The target is an XRE family transcriptional regulator from Bacillaceae.

Target sequence: MENTLDLKKDMHNIYIKAKKECNYNASRYLQMISTNESPVTIARKLTISNTPTEGFTKLWEMGRLDLTVEALIYENEEYHKFFTEEELYFIKNKLSKYSYL

Starting nanobody (VHH), numbered sequentially along the chain: QVQLVESGGGLVQAGGSLRLSCAASGSISSTNQQGWYRQAPGKQRELVATISSSGYTNYADSVKGRFTISRDNAKNTVYLQMNSLKPEDTAVYYCRHISYTRGGAEEYWGQGTQVTVSS

Structure prediction before any mutation:
Amino acid sequence: MENTLDLKKDMHNIYIKAKKECNYNASRYLQMISTNESPVTIARKLTISNTPTEGFTKLWEMGRLDLTVEALIYENEEYHKFFTEEELYFIKNKLSKYSYL
Amino acid sequence: QVQLVESGGGLVQAGGSLRLSCAASGSISSTNQQGWYRQAPGKQRELVATISSSGYTNYADSVKGRFTISRDNAKNTVYLQMNSLKPEDTAVYYCRHISYTRGGAEEYWGQGTQVTVSS
Repeated sequence: MENTLDLKKDMHNIYIKAKKECNYNASRYLQMISTNESPVTIARKLTISNTPTEGFTKLWEMGRLDLTVEALIYENEEYHKFFTEEELYFIKNKLSKYSYL
Repeated sequence: QVQLVESGGGLVQAGGSLRLSCAASGSISSTNQQGWYRQAPGKQRELVATISSSGYTNYADSVKGRFTISRDNAKNTVYLQMNSLKPEDTAVYYCRHISYTRGGAEEYWGQGTQVTVSS
């Protein structure tokens, strides 16, 4: 679907921005998004976790939570259809806890 | 749009304490992240502590248990209580303020306050 290709492109774009703007090379993240696995499945694995990822924590420390997959999903309503209301609530609460929201 | 003024730095003997203040003024969002960073001579600027507007905190390992970050939202002021100071804590301490917008971030820094810990 066109929206899943858009999601994959956006997920790659935040990798590029983190590398260029923060000098943060998220190589494990790049490996994950470069597979043939669905970008929705990858995004769910990264965002719906009880423990913040190393990448999320690094971006929080750098003041760049805008470059997280959580923020990407929250800010782009076309991607909300891939998640349950409970999952979206979880993402919103995580972003609020770290003062993105 | 946000101005930050640090105060409270100075000279102190090892084992002593200092309290830094960072007063924010201007267009202050009710949701923000503030933190303290430091830069010693010849070193890169490093994180010391952060605090979210909801009170969630994080500390560098080197200061955990000795430093405490807190905030007074009514005064738009963030504090760093530094106890059991060591000579390696000597640095210029900078206050940082982060406001997130939709898909972006706005970053503001103070001018810094010198902390010197003598042995």

All structures and effects on binding here are a prediction model's plausible guesses, and none has been measured.

The first design carries S52Q in the binder's CDR2 and ranks lower than the starting nanobody. Glutamine is a longer polar side chain than serine, but neither version can be placed reliably on the target, so there are no trustworthy contacts to explain the drop.

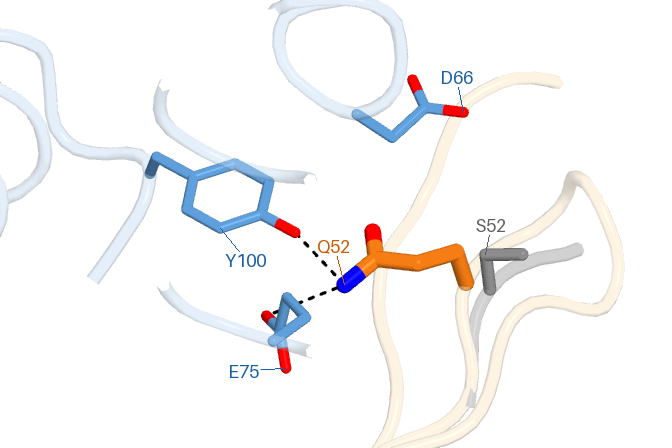
S52Q, with the old binder laid onto the new pose, showing the old side chain in gray, the new one in orange and target Asp66, Glu75 and Tyr100 in blue. Throughout, dashed lines are the polar contacts of just the one model drawn; the text follows the consensus of the predictions, so the two can differ.

With G103Y in CDR3, predicted binding is reduced. A bulky ring in place of glycine could restrict the loop's shape, though the binding mode remains too uncertain to tell. Gly103 stays.

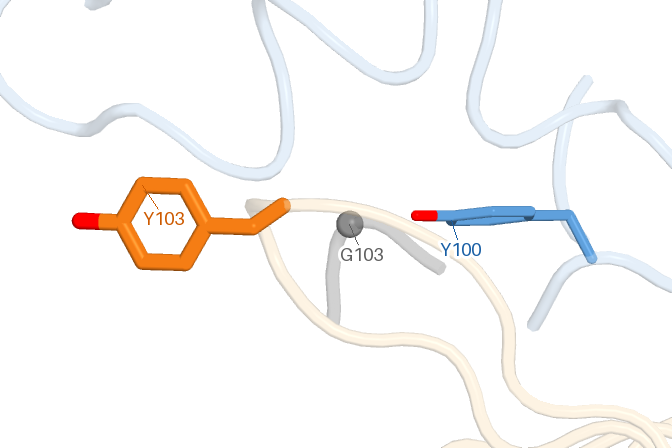
G103Y, shown with target Tyr100.

R96K, at the base of CDR3, is inferior to the starting design by the score. The mutation keeps the positive charge while trading a guanidinium group for an amine. Again the model settles on no placement, and the cause is unclear.

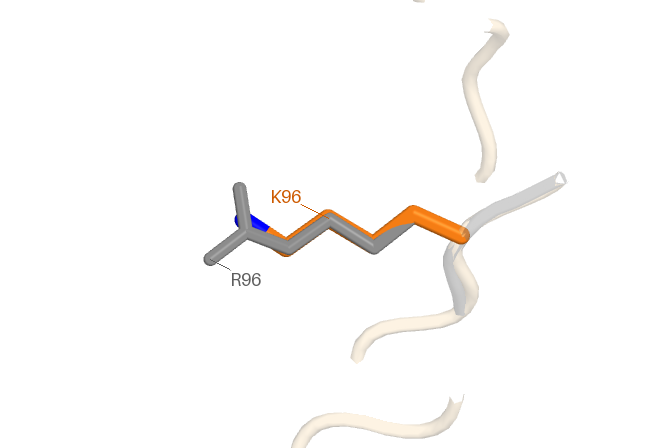
R96K, with the old binder laid onto the new pose and no target residue near enough to draw.

T31P in CDR1 leaves predicted binding essentially unchanged. Proline constrains the backbone, but the complex is as poorly defined as before. The starting sequence is still the best design so far.

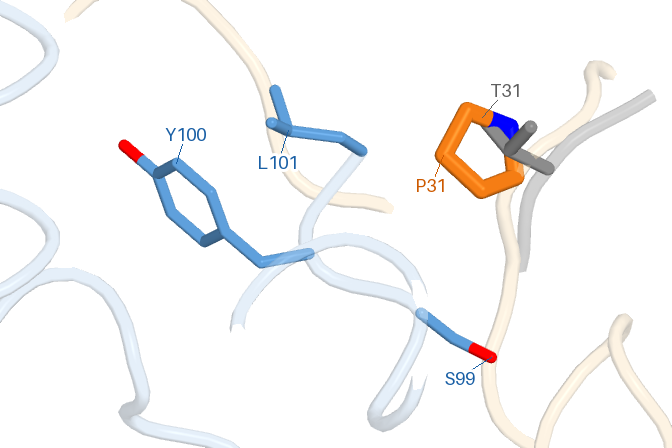
T31P, shown with target Ser99, Tyr100 and Leu101.

T50I in CDR2 makes the nanobody more likely to bind, by the model. A credible binding mode now appears, with Ile50 resting against Trp60 and Glu61 on a target helix. Replacing threonine's hydroxyl with more hydrocarbon probably suits the indole ring and the nonpolar stem of the glutamate. This becomes the best design so far.

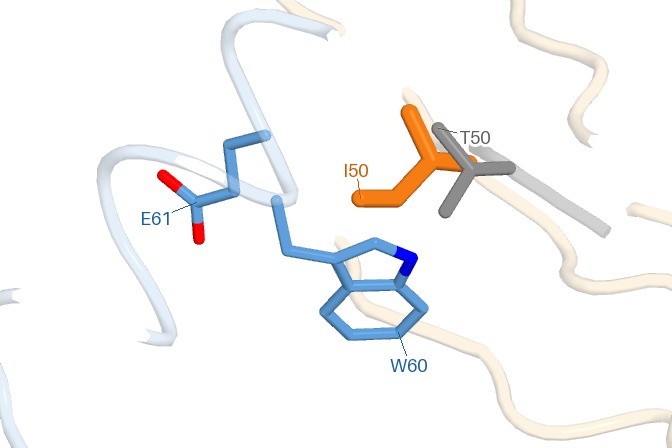
T50I, shown with target Trp60 and Glu61.

On that background, Y100I in the binder's CDR3 ranks far lower. The binder's tyrosine hydrogen-bonds to the backbone of the target loop formed by Gly63, Arg64 and Leu65, and lies against those residues as well as target Ser99 and Tyr100. With isoleucine, the model no longer finds a dependable placement. The shorter, branched side chain has neither ring nor hydroxyl, so it presumably cannot anchor CDR3 to this loop.

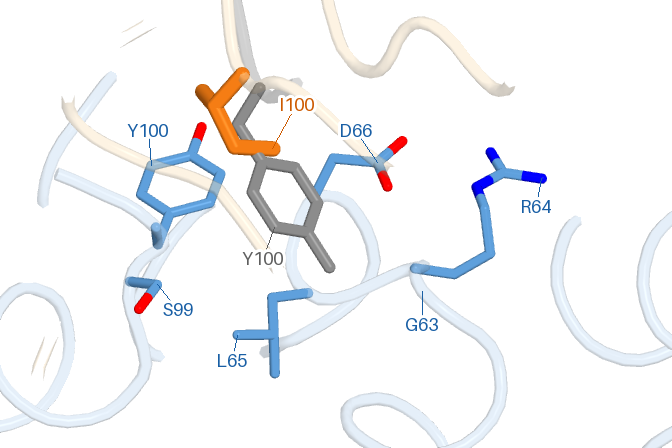
Y100I laid onto the earlier design's pose, with target Gly63, Arg64, Leu65, Asp66, Ser99 and Tyr100.

I50H is predicted to weaken binding. The isoleucine's packing against target Trp60 and Glu61 gives way to an uncertain complex. A flat, polar imidazole seems a poor substitute for an aliphatic side chain here, and Ile50 is retained.

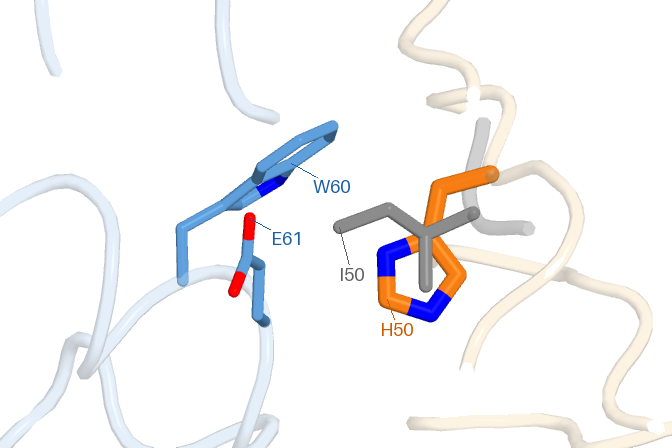
I50H, shown with target Trp60 and Glu61.

With Q33N in CDR1, predicted binding is greatly improved. Gln33 hydrogen-bonds to both the backbone and the side chain of target Trp60. Asn33 keeps the side-chain bond, packs against that tryptophan and bonds to the backbone of target Tyr98. The shorter amide appears well sized to link the Trp60 helix with the target's C-terminal region, although binder Tyr100 loses its packing against target Arg64. The best design so far now carries T50I and Q33N.

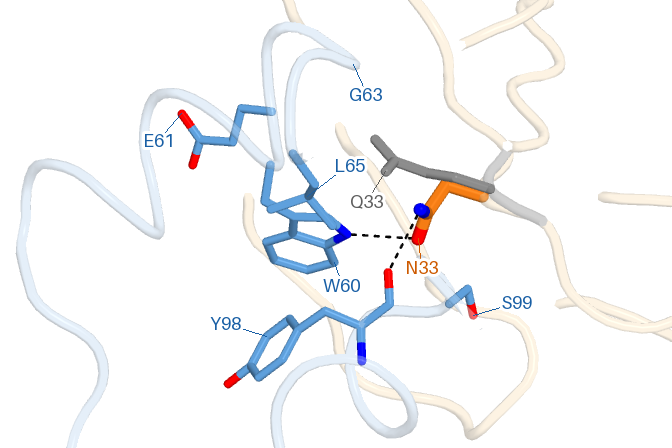
Q33N, shown with target Trp60, Glu61, Gly63, Leu65, Tyr98 and Ser99.

The I50V design is far inferior by the score. Valine still meets target Trp60 but no longer reaches Glu61. It is just one carbon smaller than isoleucine, which suggests that this position needs enough length to cover both residues as well as being hydrophobic.

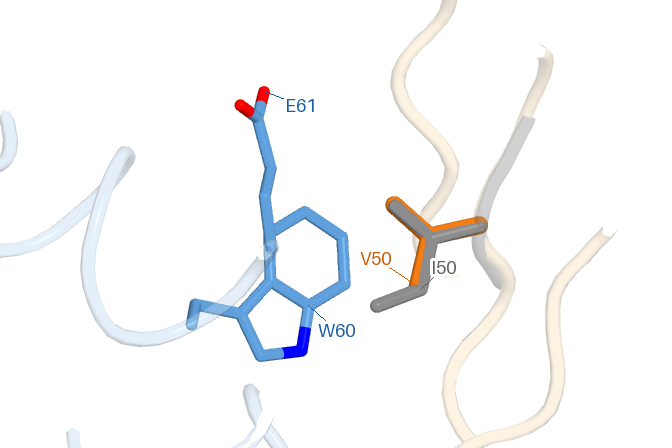
I50V, shown with target Trp60 and Glu61.

N32Y in CDR1 ranks lower than the best design so far. Position 32 bonds to target Ser99 through its own backbone, and that bond survives. Elsewhere, binder Tyr100 regains packing against target Arg64 and loses it against Ser99. The added bulk may shift the neighbouring loop, but these contacts do not clearly account for the result.

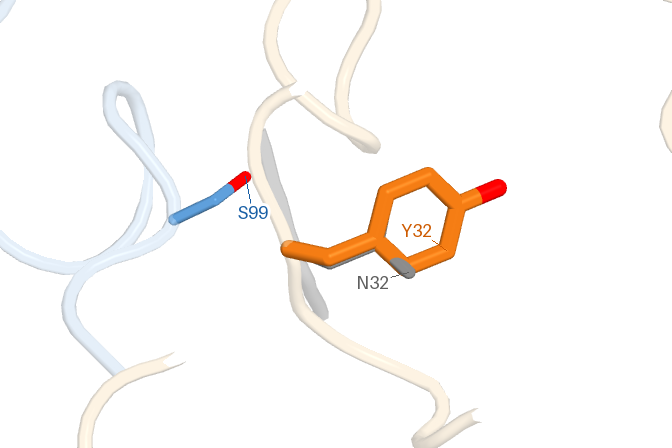
N32Y, shown with target Ser99.

Y100L makes the nanobody much less likely to bind, by the model. As with isoleucine, a well-defined complex gives way to an unreliable one. Leucine's side chain cannot make the tyrosine's hydrogen bonds to the backbone of target Gly63, Arg64 and Leu65. Aliphatic bulk is apparently insufficient, although neither mutation separates the value of the hydroxyl from that of the ring.

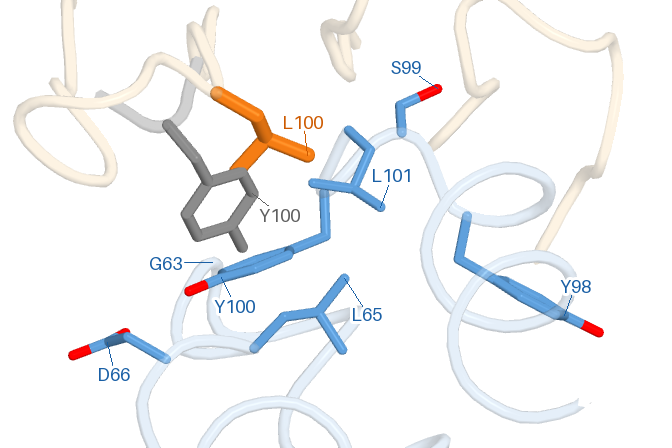
Y100L laid onto the earlier design's pose, with target Gly63, Leu65, Asp66 and Tyr98 through Leu101.

Y56L in CDR2 is predicted to strengthen binding. Tyr56 lies against target Lys97 and Tyr98, and leucine keeps both contacts while adding Trp60. Its compact, branched shape may fit between the two target helices more easily than a long, flat ring. Binder Tyr100 stops packing against target Ser99, so that contact looks dispensable. Y56L joins T50I and Q33N in the best design so far.

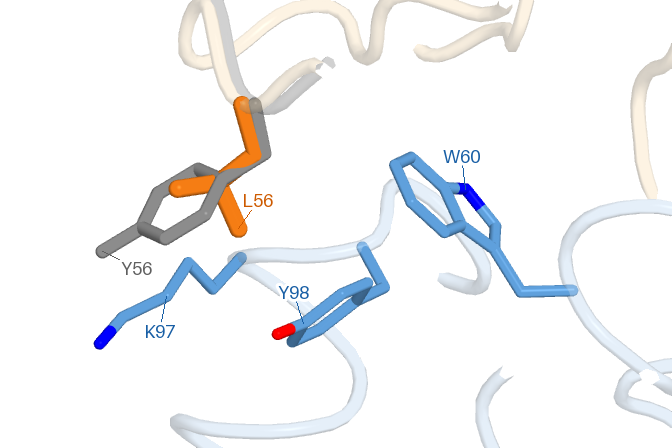
Y56L, shown with target Trp60, Lys97 and Tyr98.

With I50L, predicted binding is reduced. Leucine touches target Trp60 and Glu61 just as isoleucine does, so the contacts alone do not explain the difference. The two residues are the same size, and isoleucine's branch nearer the backbone may simply give a closer fit.

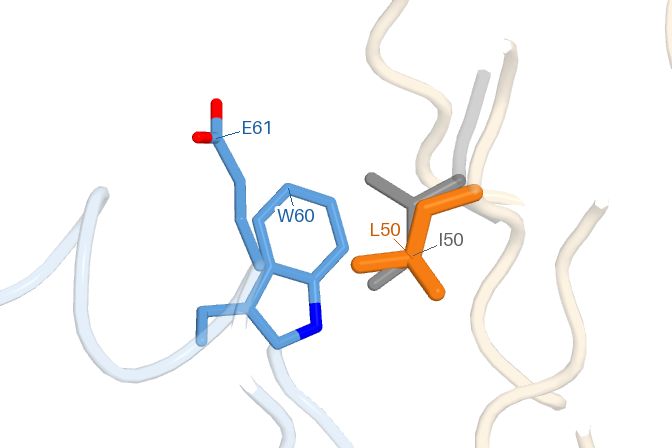
I50L, shown with target Trp60 and Glu61.

N58L in CDR2 ranks far lower. Asn58 sits against target Trp60 and hydrogen-bonds to Glu61. Leucine contacts both but cannot make the bond, and binder Ser52 also loses its packing against target Tyr98. A likely cost is that the glutamate's carboxylate is left beside hydrocarbon with one less polar partner. Asn58 stays.

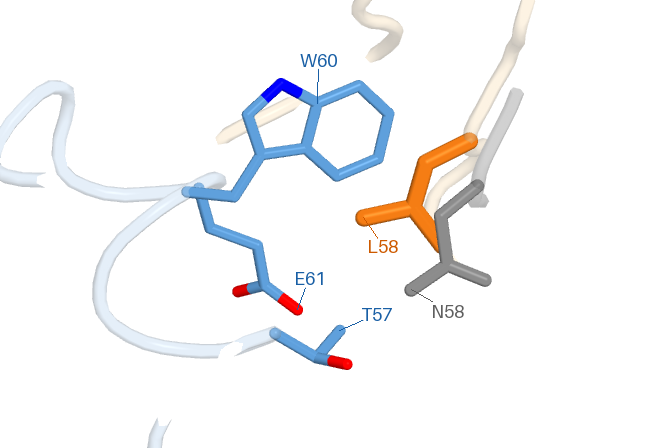
N58L, shown with target Thr57, Trp60 and Glu61.

The R96S design is inferior by the score. Binder Arg96 donates a hydrogen bond to the backbone of target Met62, at the end of the helix, whereas serine makes no lasting contact with the target. It is probably too short to span the gap.

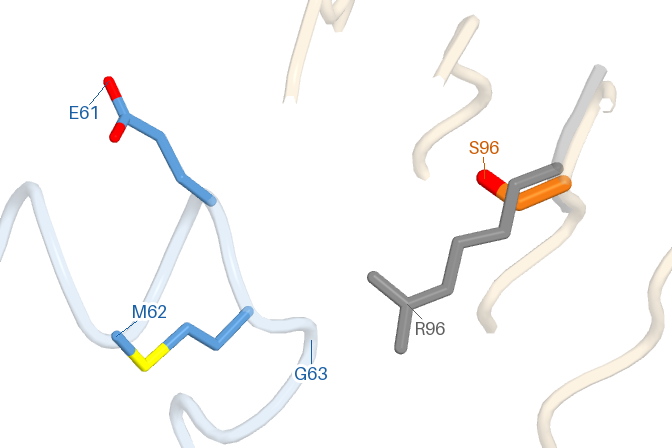
R96S, shown with target Glu61, Met62 and Gly63.

I51P in CDR2 sharply reduces predicted binding. Ile51 has no persistent target contact and proline only grazes target Trp60, but the effects spread. Binder Thr31 loses its packing against target Leu101, and the hydrogen bonds from binder Asn32 to target Ser99 and from binder Asn33 to target Trp60 disappear. Binder Asn33 and Ser53 form new bonds to the target backbone at Ser99 and Ser96, respectively. Proline plausibly distorts the strand that supports CDR2, changing how both CDR1 and CDR2 meet the target.

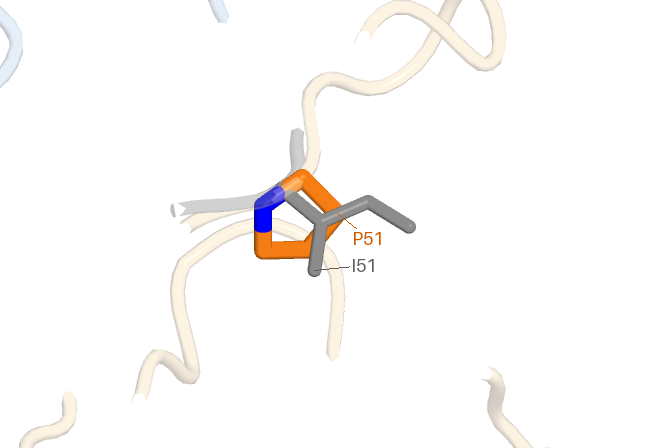
I51P, with no target residue near enough to draw.

N33Q, which restores the original glutamine in the presence of Leu56, makes the design less likely to bind, by the model. Gln33 bonds only to the backbone of target Trp60, giving up asparagine's link between the Trp60 side chain and Tyr98. Binder Ser54 gains hydrogen bonds to target Ser99, but binder Asn32 loses its bond there, and binder Ser52 loses its contacts with target Lys97 and Tyr98. The longer amide again seems the poorer fit, and Asn33 is kept.

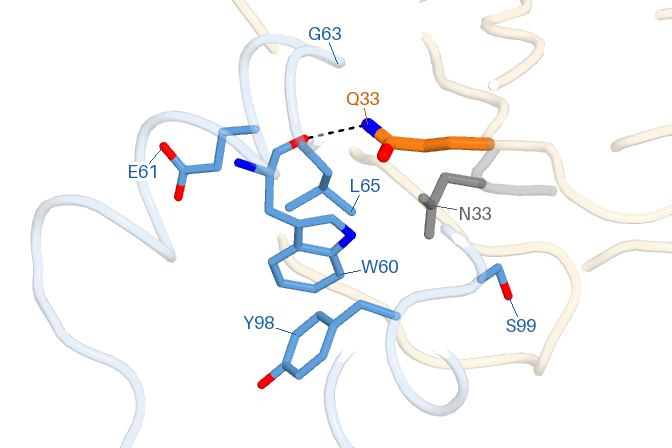
N33Q, shown with target Trp60, Glu61, Gly63, Leu65, Tyr98 and Ser99.

R96K, this time in a design with a defined interface, ranks about level with the best design so far. Lysine preserves the hydrogen bond to the backbone of target Met62, suggesting that either long, positively charged donor can serve. The same mutation ranks lower in the starting sequence, so this tolerance appears to depend on context. Arg96 remains.

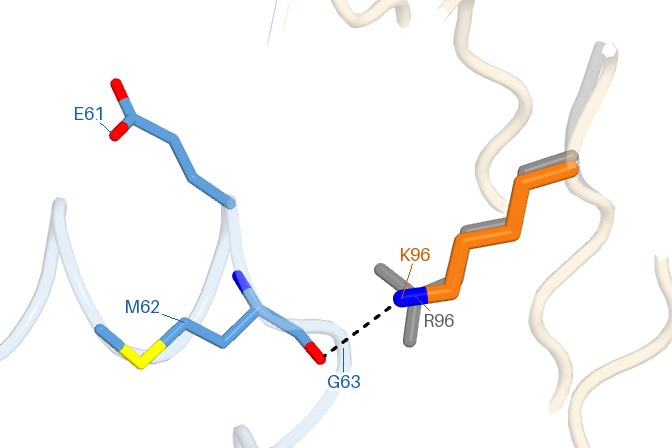
R96K, shown with target Glu61, Met62 and Gly63.

With L56A, predicted binding is about unchanged. Alanine keeps the contacts with target Lys97 and Tyr98 and loses the one with Trp60. This weakens the idea that reaching Trp60 explains the gain from Y56L, and removing the tyrosine's bulk may matter more. Leu56 is retained.

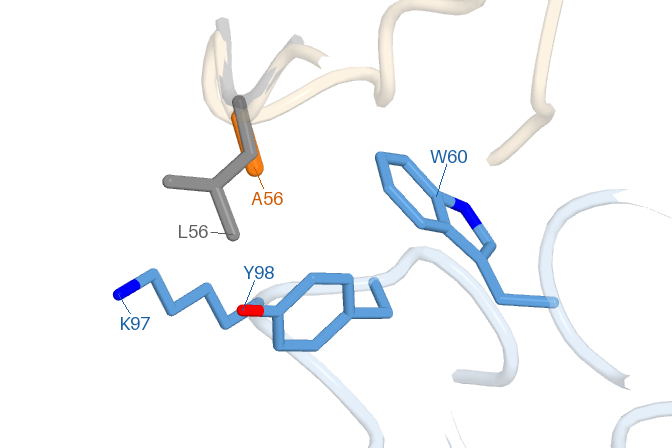
L56A, shown with target Trp60, Lys97 and Tyr98.

The best design overall combines Q33N, T50I and Y56L. It ranks far higher than the starting nanobody, and its interface is predicted with confidence.

Final sequence: QVQLVESGGGLVQAGGSLRLSCAASGSISSTNNQGWYRQAPGKQRELVAIISSSGLTNYADSVKGRFTISRDNAKNTVYLQMNSLKPEDTAVYYCRHISYTRGGAEEYWGQGTQVTVSS

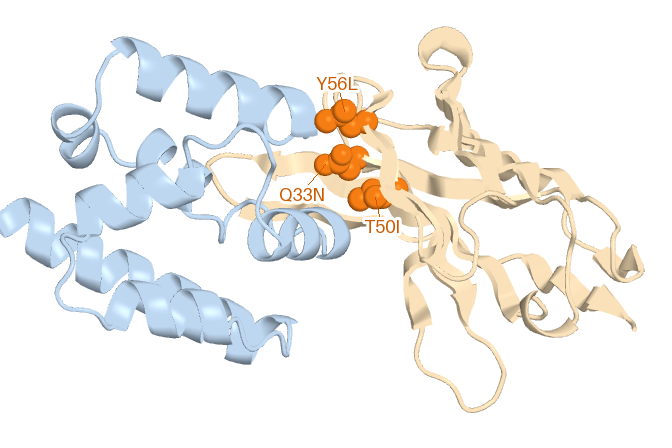
The whole final complex, with the target in pale blue, the binder in pale orange and the side chains changed by Q33N, T50I and Y56L as orange spheres.

The predictions favor a binder that engages three neighbouring parts of this target: the helix bearing Trp60 and Glu61, the loop from Gly63 to Leu65, and the C-terminal stretch from Lys97 to Leu101. At the helix, they favor closely fitted hydrocarbon flanked by short amides. Binder Ile50 covers target Trp60 and Glu61, binder Asn58 gives Glu61 a hydrogen-bond partner, and binder Asn33 links Trp60 to the backbone of target Tyr98. Against the exposed target backbone from Met62 to Leu65, they favor a long donor at binder position 96, arginine or lysine once the interface is established, and tyrosine at binder position 100.

At the C-terminal stretch, a small or medium nonpolar residue at binder position 56 is preferred to tyrosine. Binder Thr31, Asn32 and Ser52 through Ser54 add mostly polar contacts there. Framework Tyr37 and Leu47 meet target Glu61, and binder Ile98 meets target Gly63, though no mutation tests these three.

The predictions argue against shortening, rebranching or adding polarity to binder Ile50, lengthening Asn33, shrinking Arg96 to serine, or placing tyrosine at position 32. They strongly disfavor aliphatic replacements for the binder's hydrogen-bonding Asn58 and Tyr100, and also proline at position 51, where a residue with no stable target contact of its own appears to hold its neighbours in place.